The starting design was a 94-residue minibinder set against a SAM-dependent methyltransferase.

Target sequence: MTTADVSHAYSQRADEYVAAVGHIEAVHPADLELVREWAAGLEGELIDAGCGPGHWTSFLQDHGASVEGVDLVPTFISQAKARYPGVPFRVGTLDDLKAPDASLGGILAWYSIIHMTPAEVAAALREFARCVWPGGGLLLGFFEGLQLESFPHAVVPAYYWPIEELSRRLSAAGFETVETHSRVGPGHRPHGAIAARRFDHSQKDENAHAS

Starting design: MIIFLEIKEEDGDDIIYFEFEGKEYYVELDPSKRGVFFVKNAKTDKFLGPITLDGDKVYADEFFYEYEDLMEDLMDFINNSEEILDILRKAKRR

Structure prediction before any mutation:
Amino acid sequence: MTTADVSHAYSQRADEYVAAVGHIEAVHPADLELVREWAAGLEGELIDAGCGPGHWTSFLQDHGASVEGVDLVPTFISQAKARYPGVPFRVGTLDDLKAPDASLGGILAWYSIIHMTPAEVAAALREFARCVWPGGGLLLGFFEGLQLESFPHAVVPAYYWPIEELSRRLSAAGFETVETHSRVGPGHRPHGAIAARRFDHSQKDENAHAS
Amino acid sequence: MIIFLEIKEEDGDDIIYFEFEGKEYYVELDPSKRGVFFVKNAKTDKFLGPITLDGDKVYADEFFYEYEDLMEDLMDFINNSEEILDILRKAKRR
């Protein structure tokens, strides 16, 4: 599944998916609390990576964050700008955020990696590690599973991620896991979240990562 | 509690009507959406969220949280009704 294929699929279904997920009222209360507390513990500029129609970006700004939303889907960015005037949004990809090295206090990636292959997630995590300063934050939301595997999703195929596996990949990219969350419920796919911090001192050879 | 009302065929597509807490809703079985079915209020046509048939189970991963109890009860009802699951499977295959 290419970047263009995902963008096209979401553009074709935007109206109904915006109605379902594009509102803060469609967010589980535990997730609202988690994202708010995570952001409150950070300083500096944030990026909402994969912001969709912008409700998380707007939520973070309403709670005092300096934040910009970035999404692959141009239709979502147009909707976000119309719905939340005064909140910054732009079209972009997660493997090239166009932010300077070590310029961000944190990145939110909430259900924005779910359609990426494991190789594409690795590229996104490298870009996140480049952009976030040492000690800065990363918060991931995703579908949790016992095995790393794809499944049919309403829009395009998505991946389940084991928390331990994703934590290992975060560590390899330069992020230390601080806390993890799991949630299951009737009729829901399992939910996972990982809050992580950018290493101040890498446990791996930084020359290998920089090359 | 979910109360099944009826299944109507309309323009080649089945529609499942049900009641929750005295209000009527429906599941729109549109084959063009290939196993994604929309839940709506029967009086207003307000969209509550999609449900997705994956293997032999349905999931409601995305919906407005004011309908949390409805969507959870609906998933439990459908996933424990082989008759309803067969109807959804047939709609997915068409």
């Amino acid at each position: 599944m290419t970047t263009a294929d995902v963008s096209h699929a979401y553009s074709q279904r935007a109206d109904e998916y915006v109605a379902a997920v594009g509102h803060i009222e469609a967010v589980h209360p535990a997730d609202l609390e988690l994202v708010r507390e995570w952001a409150a513990g950070l300083e500096g500029e944030l990026i909402d990576a994969g912001c969709g129609p912008g409700h998380w970006t707007s939520f973070l700004q309403d709670h005092g964050a300096s934040v910009e939303g970035v999404d692959l889907v141009p239709t979502f960015i147009s909707q976000a700008k119309a719905r939340y005037p005064g909140v910054p949004f732009r079209v972009g990809t997660l493997d090239d955020l166009k932010a300077p090295d070590a310029s961000l206090g944190g990145i939110l990636a909430w259900y924005s990696i779910i359609h990426m292959t494991p190789a594409e997630v690795a590229a996104a995590l490298r870009e996140f590690a480049r952009c976030v300063w040492p000690g800065g934050g990363l918060l991931l939301g995703f579908f949790e599973g016992l095995q790393l595997e794809s499944f049919p999703h309403a829009v395009v195929p998505a991946y389940y991620w084991p928390i331990e596996e994703l934590s290992r990949r975060l560590s390899a990219a330069g992020f230390e896991t601080v806390e993890t969350h799991s949630r299951v419920g009737p009729g829901h796919r399992p939910h996972g979240a990982i809050a992580a911090r950018r290493f101040d001192h890498s446990q791996k050879d930084e020359n290998a990562h920089a090359s | 509690m979910i109360i099944f009302l009826e299944i109507k065929e309309e323009d080649g597509d089945d529609i499942i009507y049900f009641e929750f807490e005295g209000k009527e809703y429906y599941v729109e079985l549109d084959p063009s959406k290939r196993g994604v079915f929309f839940v709506k209020n029967a009086k207003t046509d307000k969209f509550l969220g999609p449900i997705t048939l994956d293997g032999d189970k349905v999931y409601a991963d995305e919906f407005f949280y004011e309908y949390e109890d409805l969507m959870e009860d609906l998933m439990d009802f459908i996933n424990n009704s082989e008759e309803i699951l067969d109807i959804l499977r047939k709609a997915k295959r068409r």

Much of its interface came from the binder loop running from A60 to Y65, which paired backbone to backbone with the target's G187 at one end and E25 at the other. The binder's D54 and D61 both formed salt bridges with target R189, while its first helix rested on the target loop from P186 to H188. All structures and binding changes described here are a computational model's predictions, not laboratory observations.

Each step altered the binder, starting from the best design so far, called the reference.

## Step 1: S32K+Y59W+D76E

Y59, on a binder strand, lay against target R189, while S32 in a loop and D76 in the helix had no steady partners. The combination was superior by the score and became the reference.

W59 touched the target's H188 as well as R189, and E76 reached P186. K32 met the target helix, resting on R13, hydrogen bonding to the Q12 backbone and forming a salt bridge with E16. Its neighbour K33 engaged target residues H153 to V155, although D61 lost some contact with R189. Longer reach may explain the gain, but no single change can claim it.

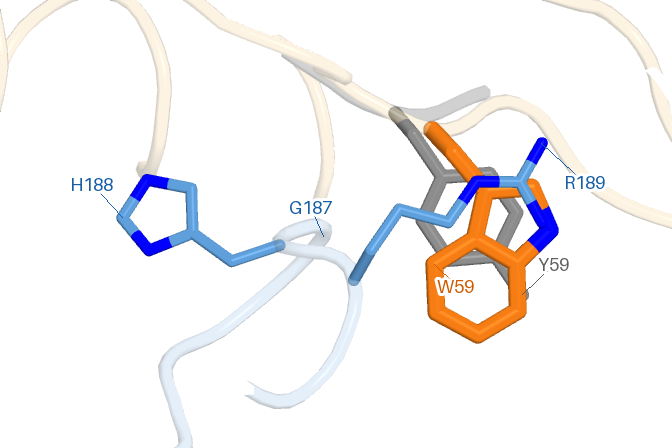
Y59W beside target G187, H188 and R189, with the old side chain gray, the new one orange and target residues blue. The close-ups each come from a single predicted structure, whose polar contacts are dashed; some don't hold up in repeat predictions, and the text doesn't count them.

## Step 2: F63Q

F63, in the binder's central loop, leaned on target H188. Glutamine left the score about level, and the reference stayed. Q63 only grazed the target's A26 and Y111, which suggests that the aromatic ring had contributed little.

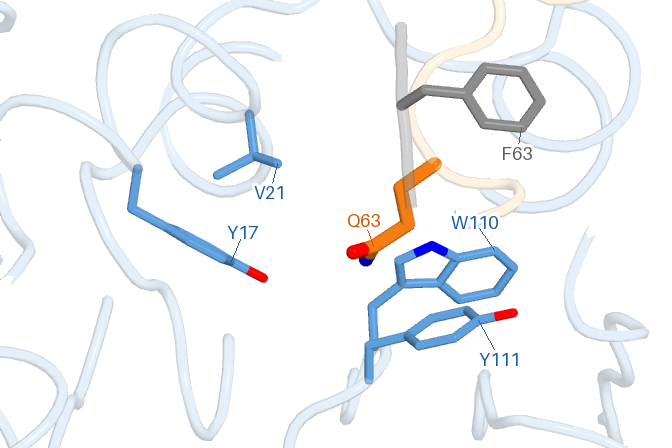
F63Q near target Y17, V21, W110 and Y111, with the old binder laid onto the new pose.

## Step 3: D54Y+W59R+D61Q

All three original residues met target R189, the aspartates through salt bridges and the tryptophan through packing. A large predicted loss followed. The variant could not be placed reliably, so its contacts are unknown. Removing two negative charges and adding a positive one beside an arginine was probably unfavorable.

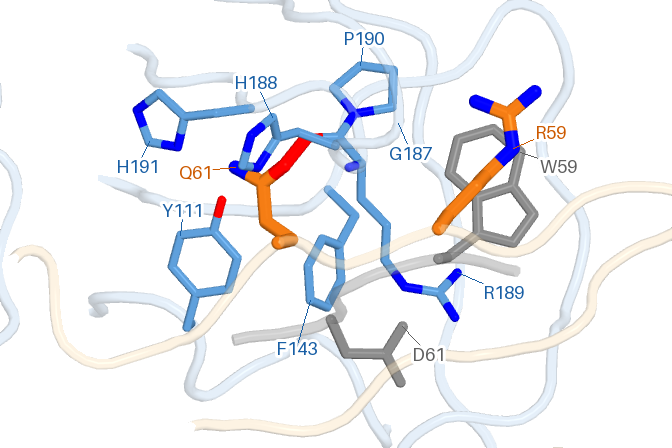
D61Q and W59R near target F143 and the stretch from G187 to H191.

## Step 4: W59T

This time W59, which covered target H188 and R189, changed alone. The variant was far inferior by the score and had no dependable pose. Tyrosine and tryptophan had both supported an interface, so this site appears to need a broad ring that a short threonine cannot replace.

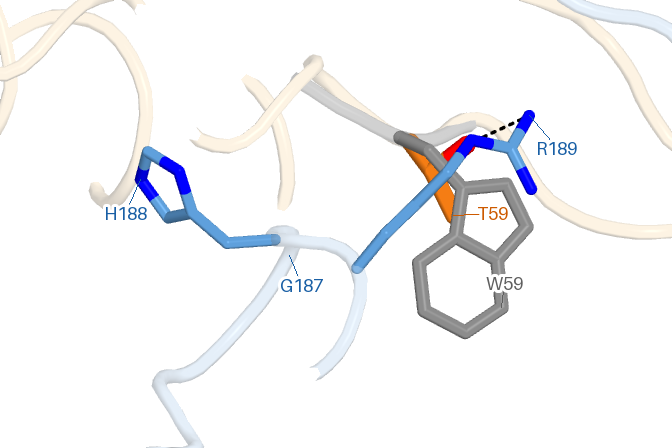
W59T beside target G187, H188 and R189.

## Step 5: P50W+E72L

The strand residue P50 touched target A154, and the helix residue E72 touched target P186 and H188. Replacing both brought a large predicted loss, with no trustworthy placement of the binder. Tryptophan may have been too bulky for the proline's space, but its effect cannot be separated from the leucine's.

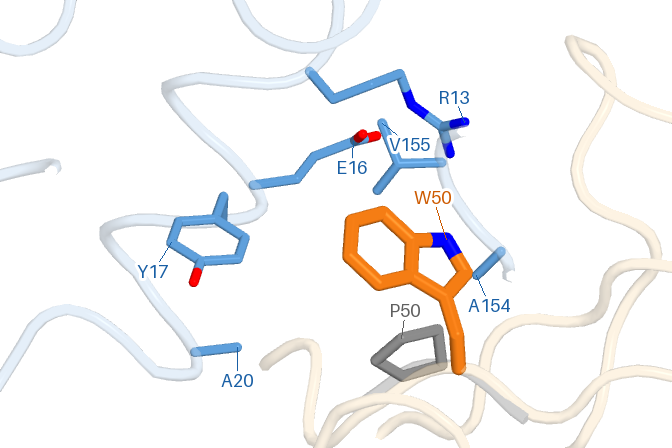
P50W among target R13, E16, Y17, A20, A154 and V155.

## Step 6: E62M

In the central loop, E62 hydrogen bonded to target Y17 and lay against V21. Methionine gave a predicted gain and was carried forward.

M62 packed against both of those target residues. A flexible, nonpolar side chain plausibly suits a tyrosine ring and a valine better than a carboxylate, which is costly to pull out of water.

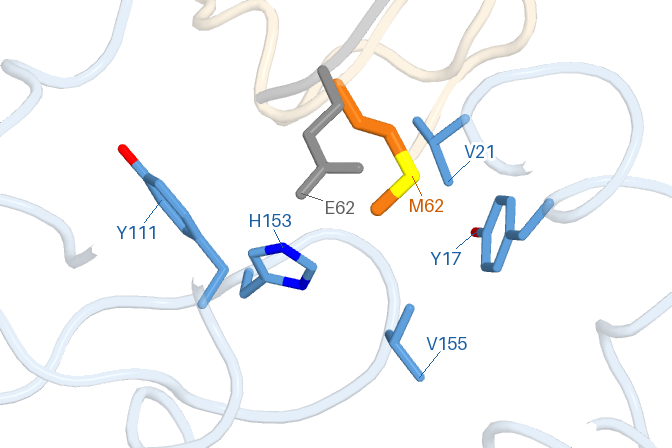
E62M with target Y17, V21, Y111, H153 and V155.

## Step 7: F47L+P50I+F64L

On the target, F47 covered E16, Y17 and A20, P50 bridged Y17 and A154, and F64 met A20, H23 and A26. The trio proved inferior by the score.

L47 and I50 touched only target A20, and L64 shifted to E25. Hydrogen bonds appeared elsewhere, but binder D30 lost its salt bridge with target R13. Thinner coverage of the target helix is a likely cause.

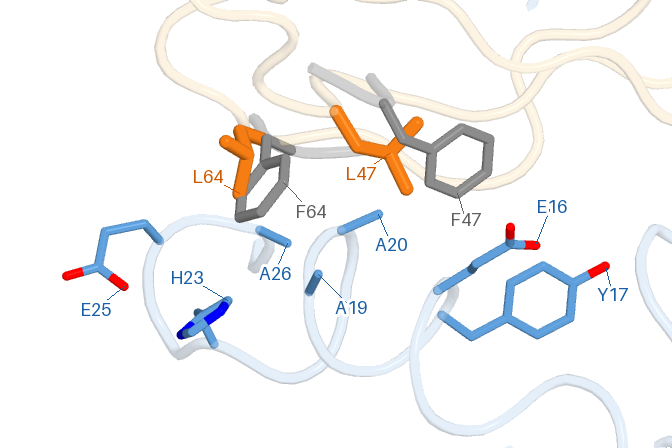
F64L and F47L along target E16, Y17, A20, H23, E25 and A26.

## Step 8: D30N+D61N+M62I

The loop residues D30 and D61 formed salt bridges with target R13 and R189, respectively, and M62 rested on target Y17 and V21. The result was a large predicted loss, and no reliable pose emerged. Asparagine keeps roughly the shape of aspartate without its charge, so the missing salt bridges are suspects, though the branched isoleucine may also have fitted poorly.

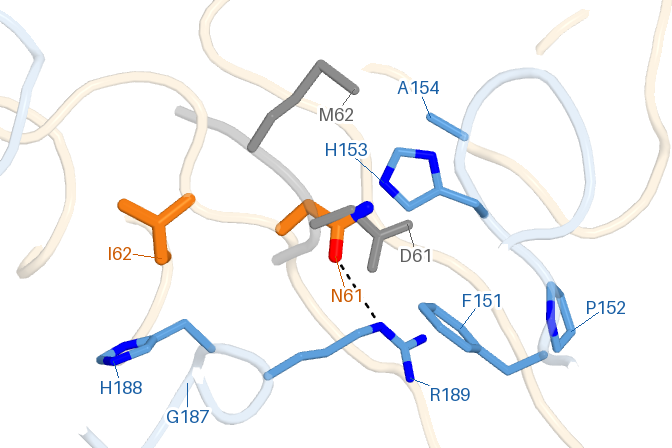
D61N and M62I near target F151 to A154 and G187 to R189.

## Step 9: G49I+E66K+D69K

G49, on a strand, only brushed target A20, while E66 in a loop and D69 in the helix had no lasting contact. This variant was superior by the score and took over as the reference.

None of the new side chains held a steady contact, and packing against target A26 and H188 thinned. The contacts do not explain the gain, although the binder's shift toward positive charge might have played a part.

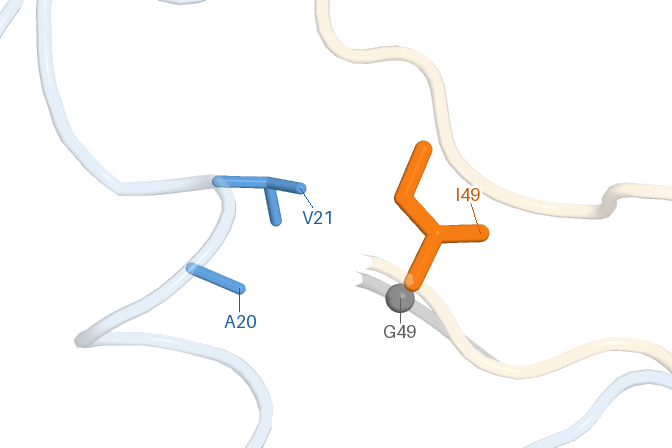
G49I near target A20 and V21.

## Step 10: E28K+E72F

The binder's E28, on a strand, had no steady partner, and E72 now touched only target P186. The pair produced a predicted gain, and both changes were kept.

F72 spread across the target's G185, P186 and H188, while binder F63 let go of H188. K28 made no lasting contact. An aromatic ring lying against proline and histidine is an appealing explanation, but the charge reversal at 28 could also have contributed.

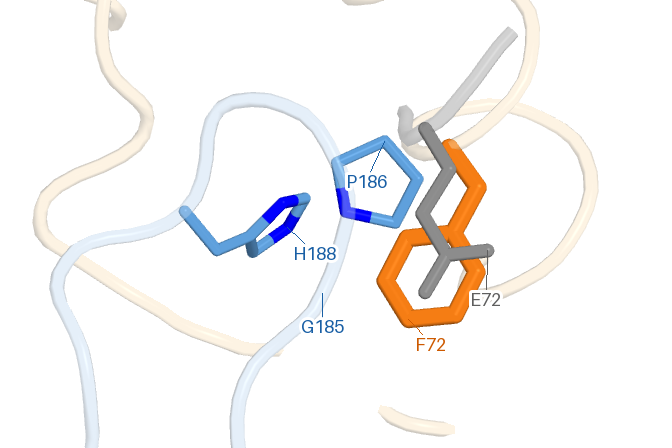
E72F beside target G185, P186 and H188.

## Step 11: D61L+F72I+E76Y

D61 linked two target loops, touching H153, hydrogen bonding to the A154 backbone and pairing with R189. F72 and E76 shared target P186. By the score, the variant was far inferior, and its position was uncertain. Leucine can make neither of the aspartate's polar interactions, a plausible cause, although the two helix changes may share the blame.

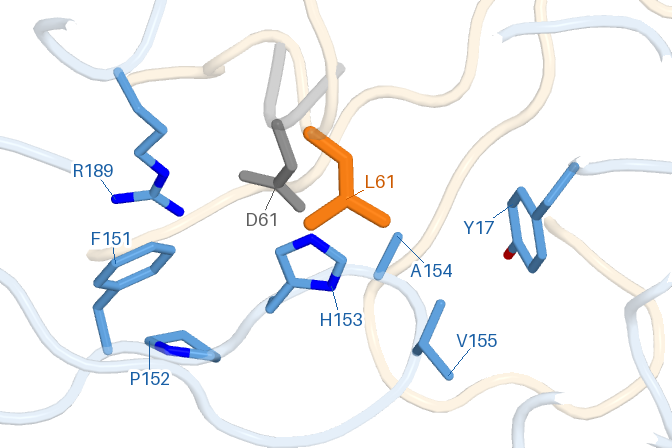
D61L near target H153, A154 and R189, with the variant laid onto the earlier design's pose.

## Step 12: K33W

From its loop, K33 hydrogen bonded to the backbone of target H153 and V155 and lay against A154. This single change caused a large predicted loss.

W33 rested on target R13 instead, and binder K32, P50 and D54 each lost some packing. Lysine's slim chain and charged tip seem suited to that exposed backbone in a way that a rigid indole is not.

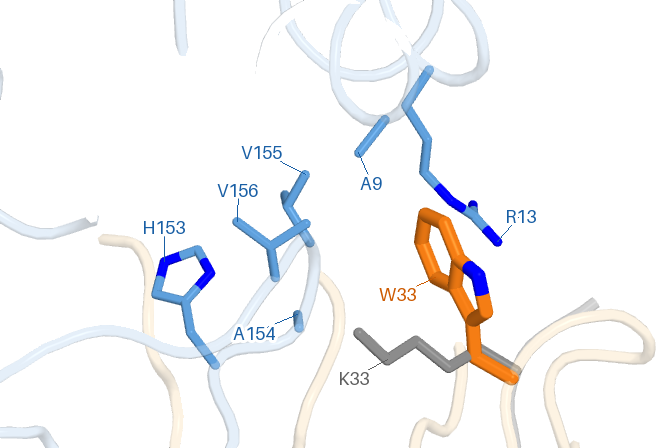
K33W with target A9, R13 and H153 to V156.

## Step 13: D54F+M71Y

The strand residue D54 touched target P152 and paired with R189, while M71 in the helix skimmed target H188. The design came out far inferior by the score.

F54 retained only P152, Y71 made just glancing contacts, and binder A60 lost its backbone hydrogen bond to R189. A looser hold on that target arginine is the likeliest reading.

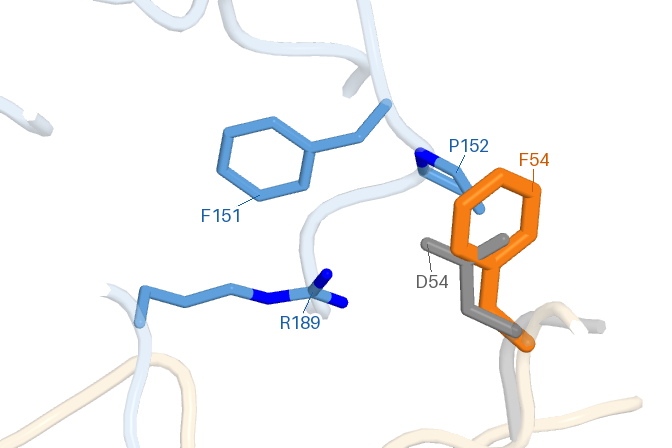
D54F beside target F151, P152 and R189.

## Step 14: M75G

M75 extended from the binder helix onto target G187. With glycine there, the predicted loss was large.

G75 hardly reached G187, and new packing by binder F63 and M71 on target H188 did not compensate. Methionine probably fills the space over the target's glycine, and a glycine in the binder may also destabilize its helix.

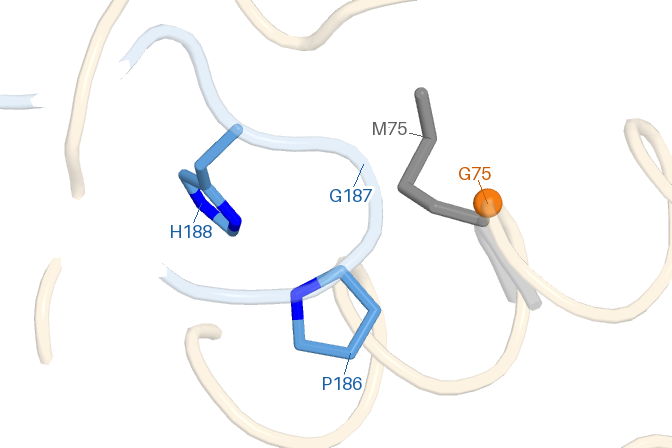
M75G facing target P186, G187 and H188.

## Step 15: T52F+F63N

T52, on a strand, sat against target P152, and F63 now touched target H28. The pair was far inferior to the reference by the score.

F52 moved to the target's H153 and A154, and N63 to Y111. The central loop gained contacts, but packing on target R13, Y17 and R189 diminished. Since position 63 had tolerated glutamine, the added bulk at 52 is the stronger suspect, though it was never tested alone.

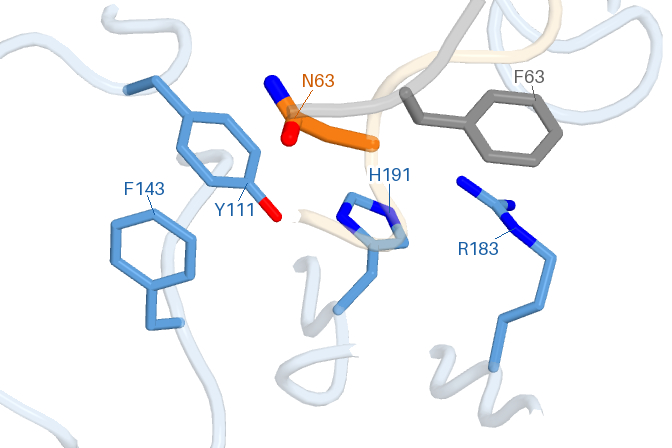
F63N near target Y111, F143, R183 and H191, with the old binder laid onto the new pose.

## Step 16: V36Y+D54Q+F72Y

The strand residue V36 touched target A154, D54 paired with target R189, and F72 covered target G185, P186 and H188. Together these changes gave a large predicted loss.

Y36 added a hydrogen bond to the target's H153 backbone, and Y72 kept the phenylalanine's partners. Q54, however, made a hydrogen bond where the salt bridge had been, and binder K32 and P50 slipped off target R13 and Y17. Lost charge at 54 or crowding at 36 could be responsible.

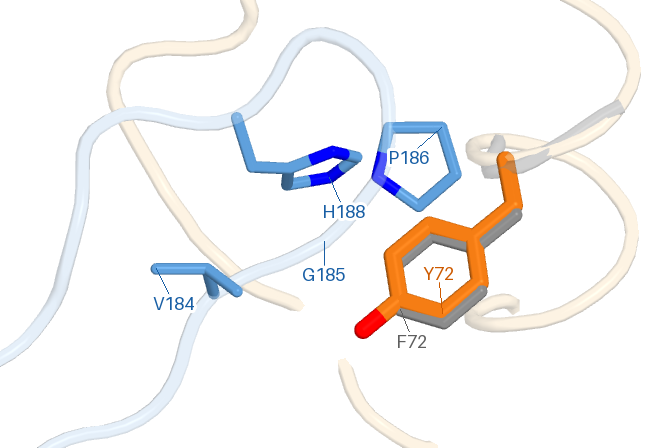
F72Y beside target V184, G185, P186 and H188.

## The final design

The best design was the reference from step 10, which was far superior to the start by the score. It carried E28K+S32K+G49I+Y59W+E62M+E66K+D69K+E72F+D76E.

Final sequence: MIIFLEIKEEDGDDIIYFEFEGKEYYVKLDPKKRGVFFVKNAKTDKFLIPITLDGDKVWADMFFYKYEKLMFDLMEFINNSEEILDILRKAKRR

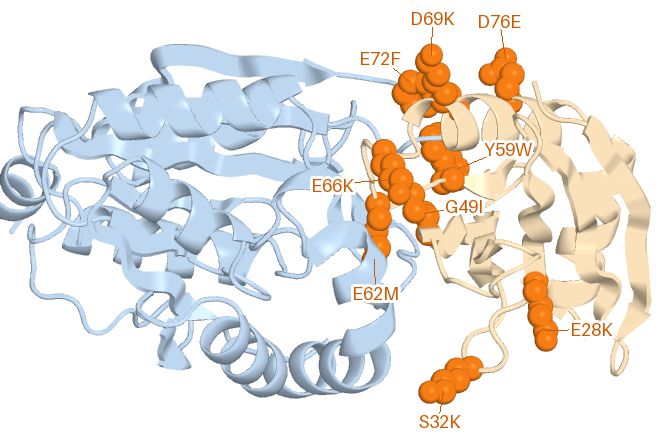
The final complex, with the target pale blue, the binder pale orange and side chains that differ from the start as orange spheres.

## What this target wants

The predictions favor large side chains over the target loop from G185 to R189: tryptophan at binder position 59, methionine at 75 and probably phenylalanine at 72. They also favor methionine at 62 against target Y17 and V21, and lysine at 33 for the backbone of target H153 and V155. Single changes support the choices at 33, 59, 62 and 75.

Aspartates at 54 and 61 appear to anchor target R189. Every variant lacking either showed a large predicted loss, though each carried other changes. Similarly grouped evidence supports keeping binder F47, P50 and F64 along the target's helices, whereas position 63 accepted glutamine.

The changes to avoid, by these predictions, are shrinking 59 or 75, removing the negative charges around target R189, and placing a bulky aromatic at 33, or possibly at 36, 50 or 52, beside the target loop from P152 to V155.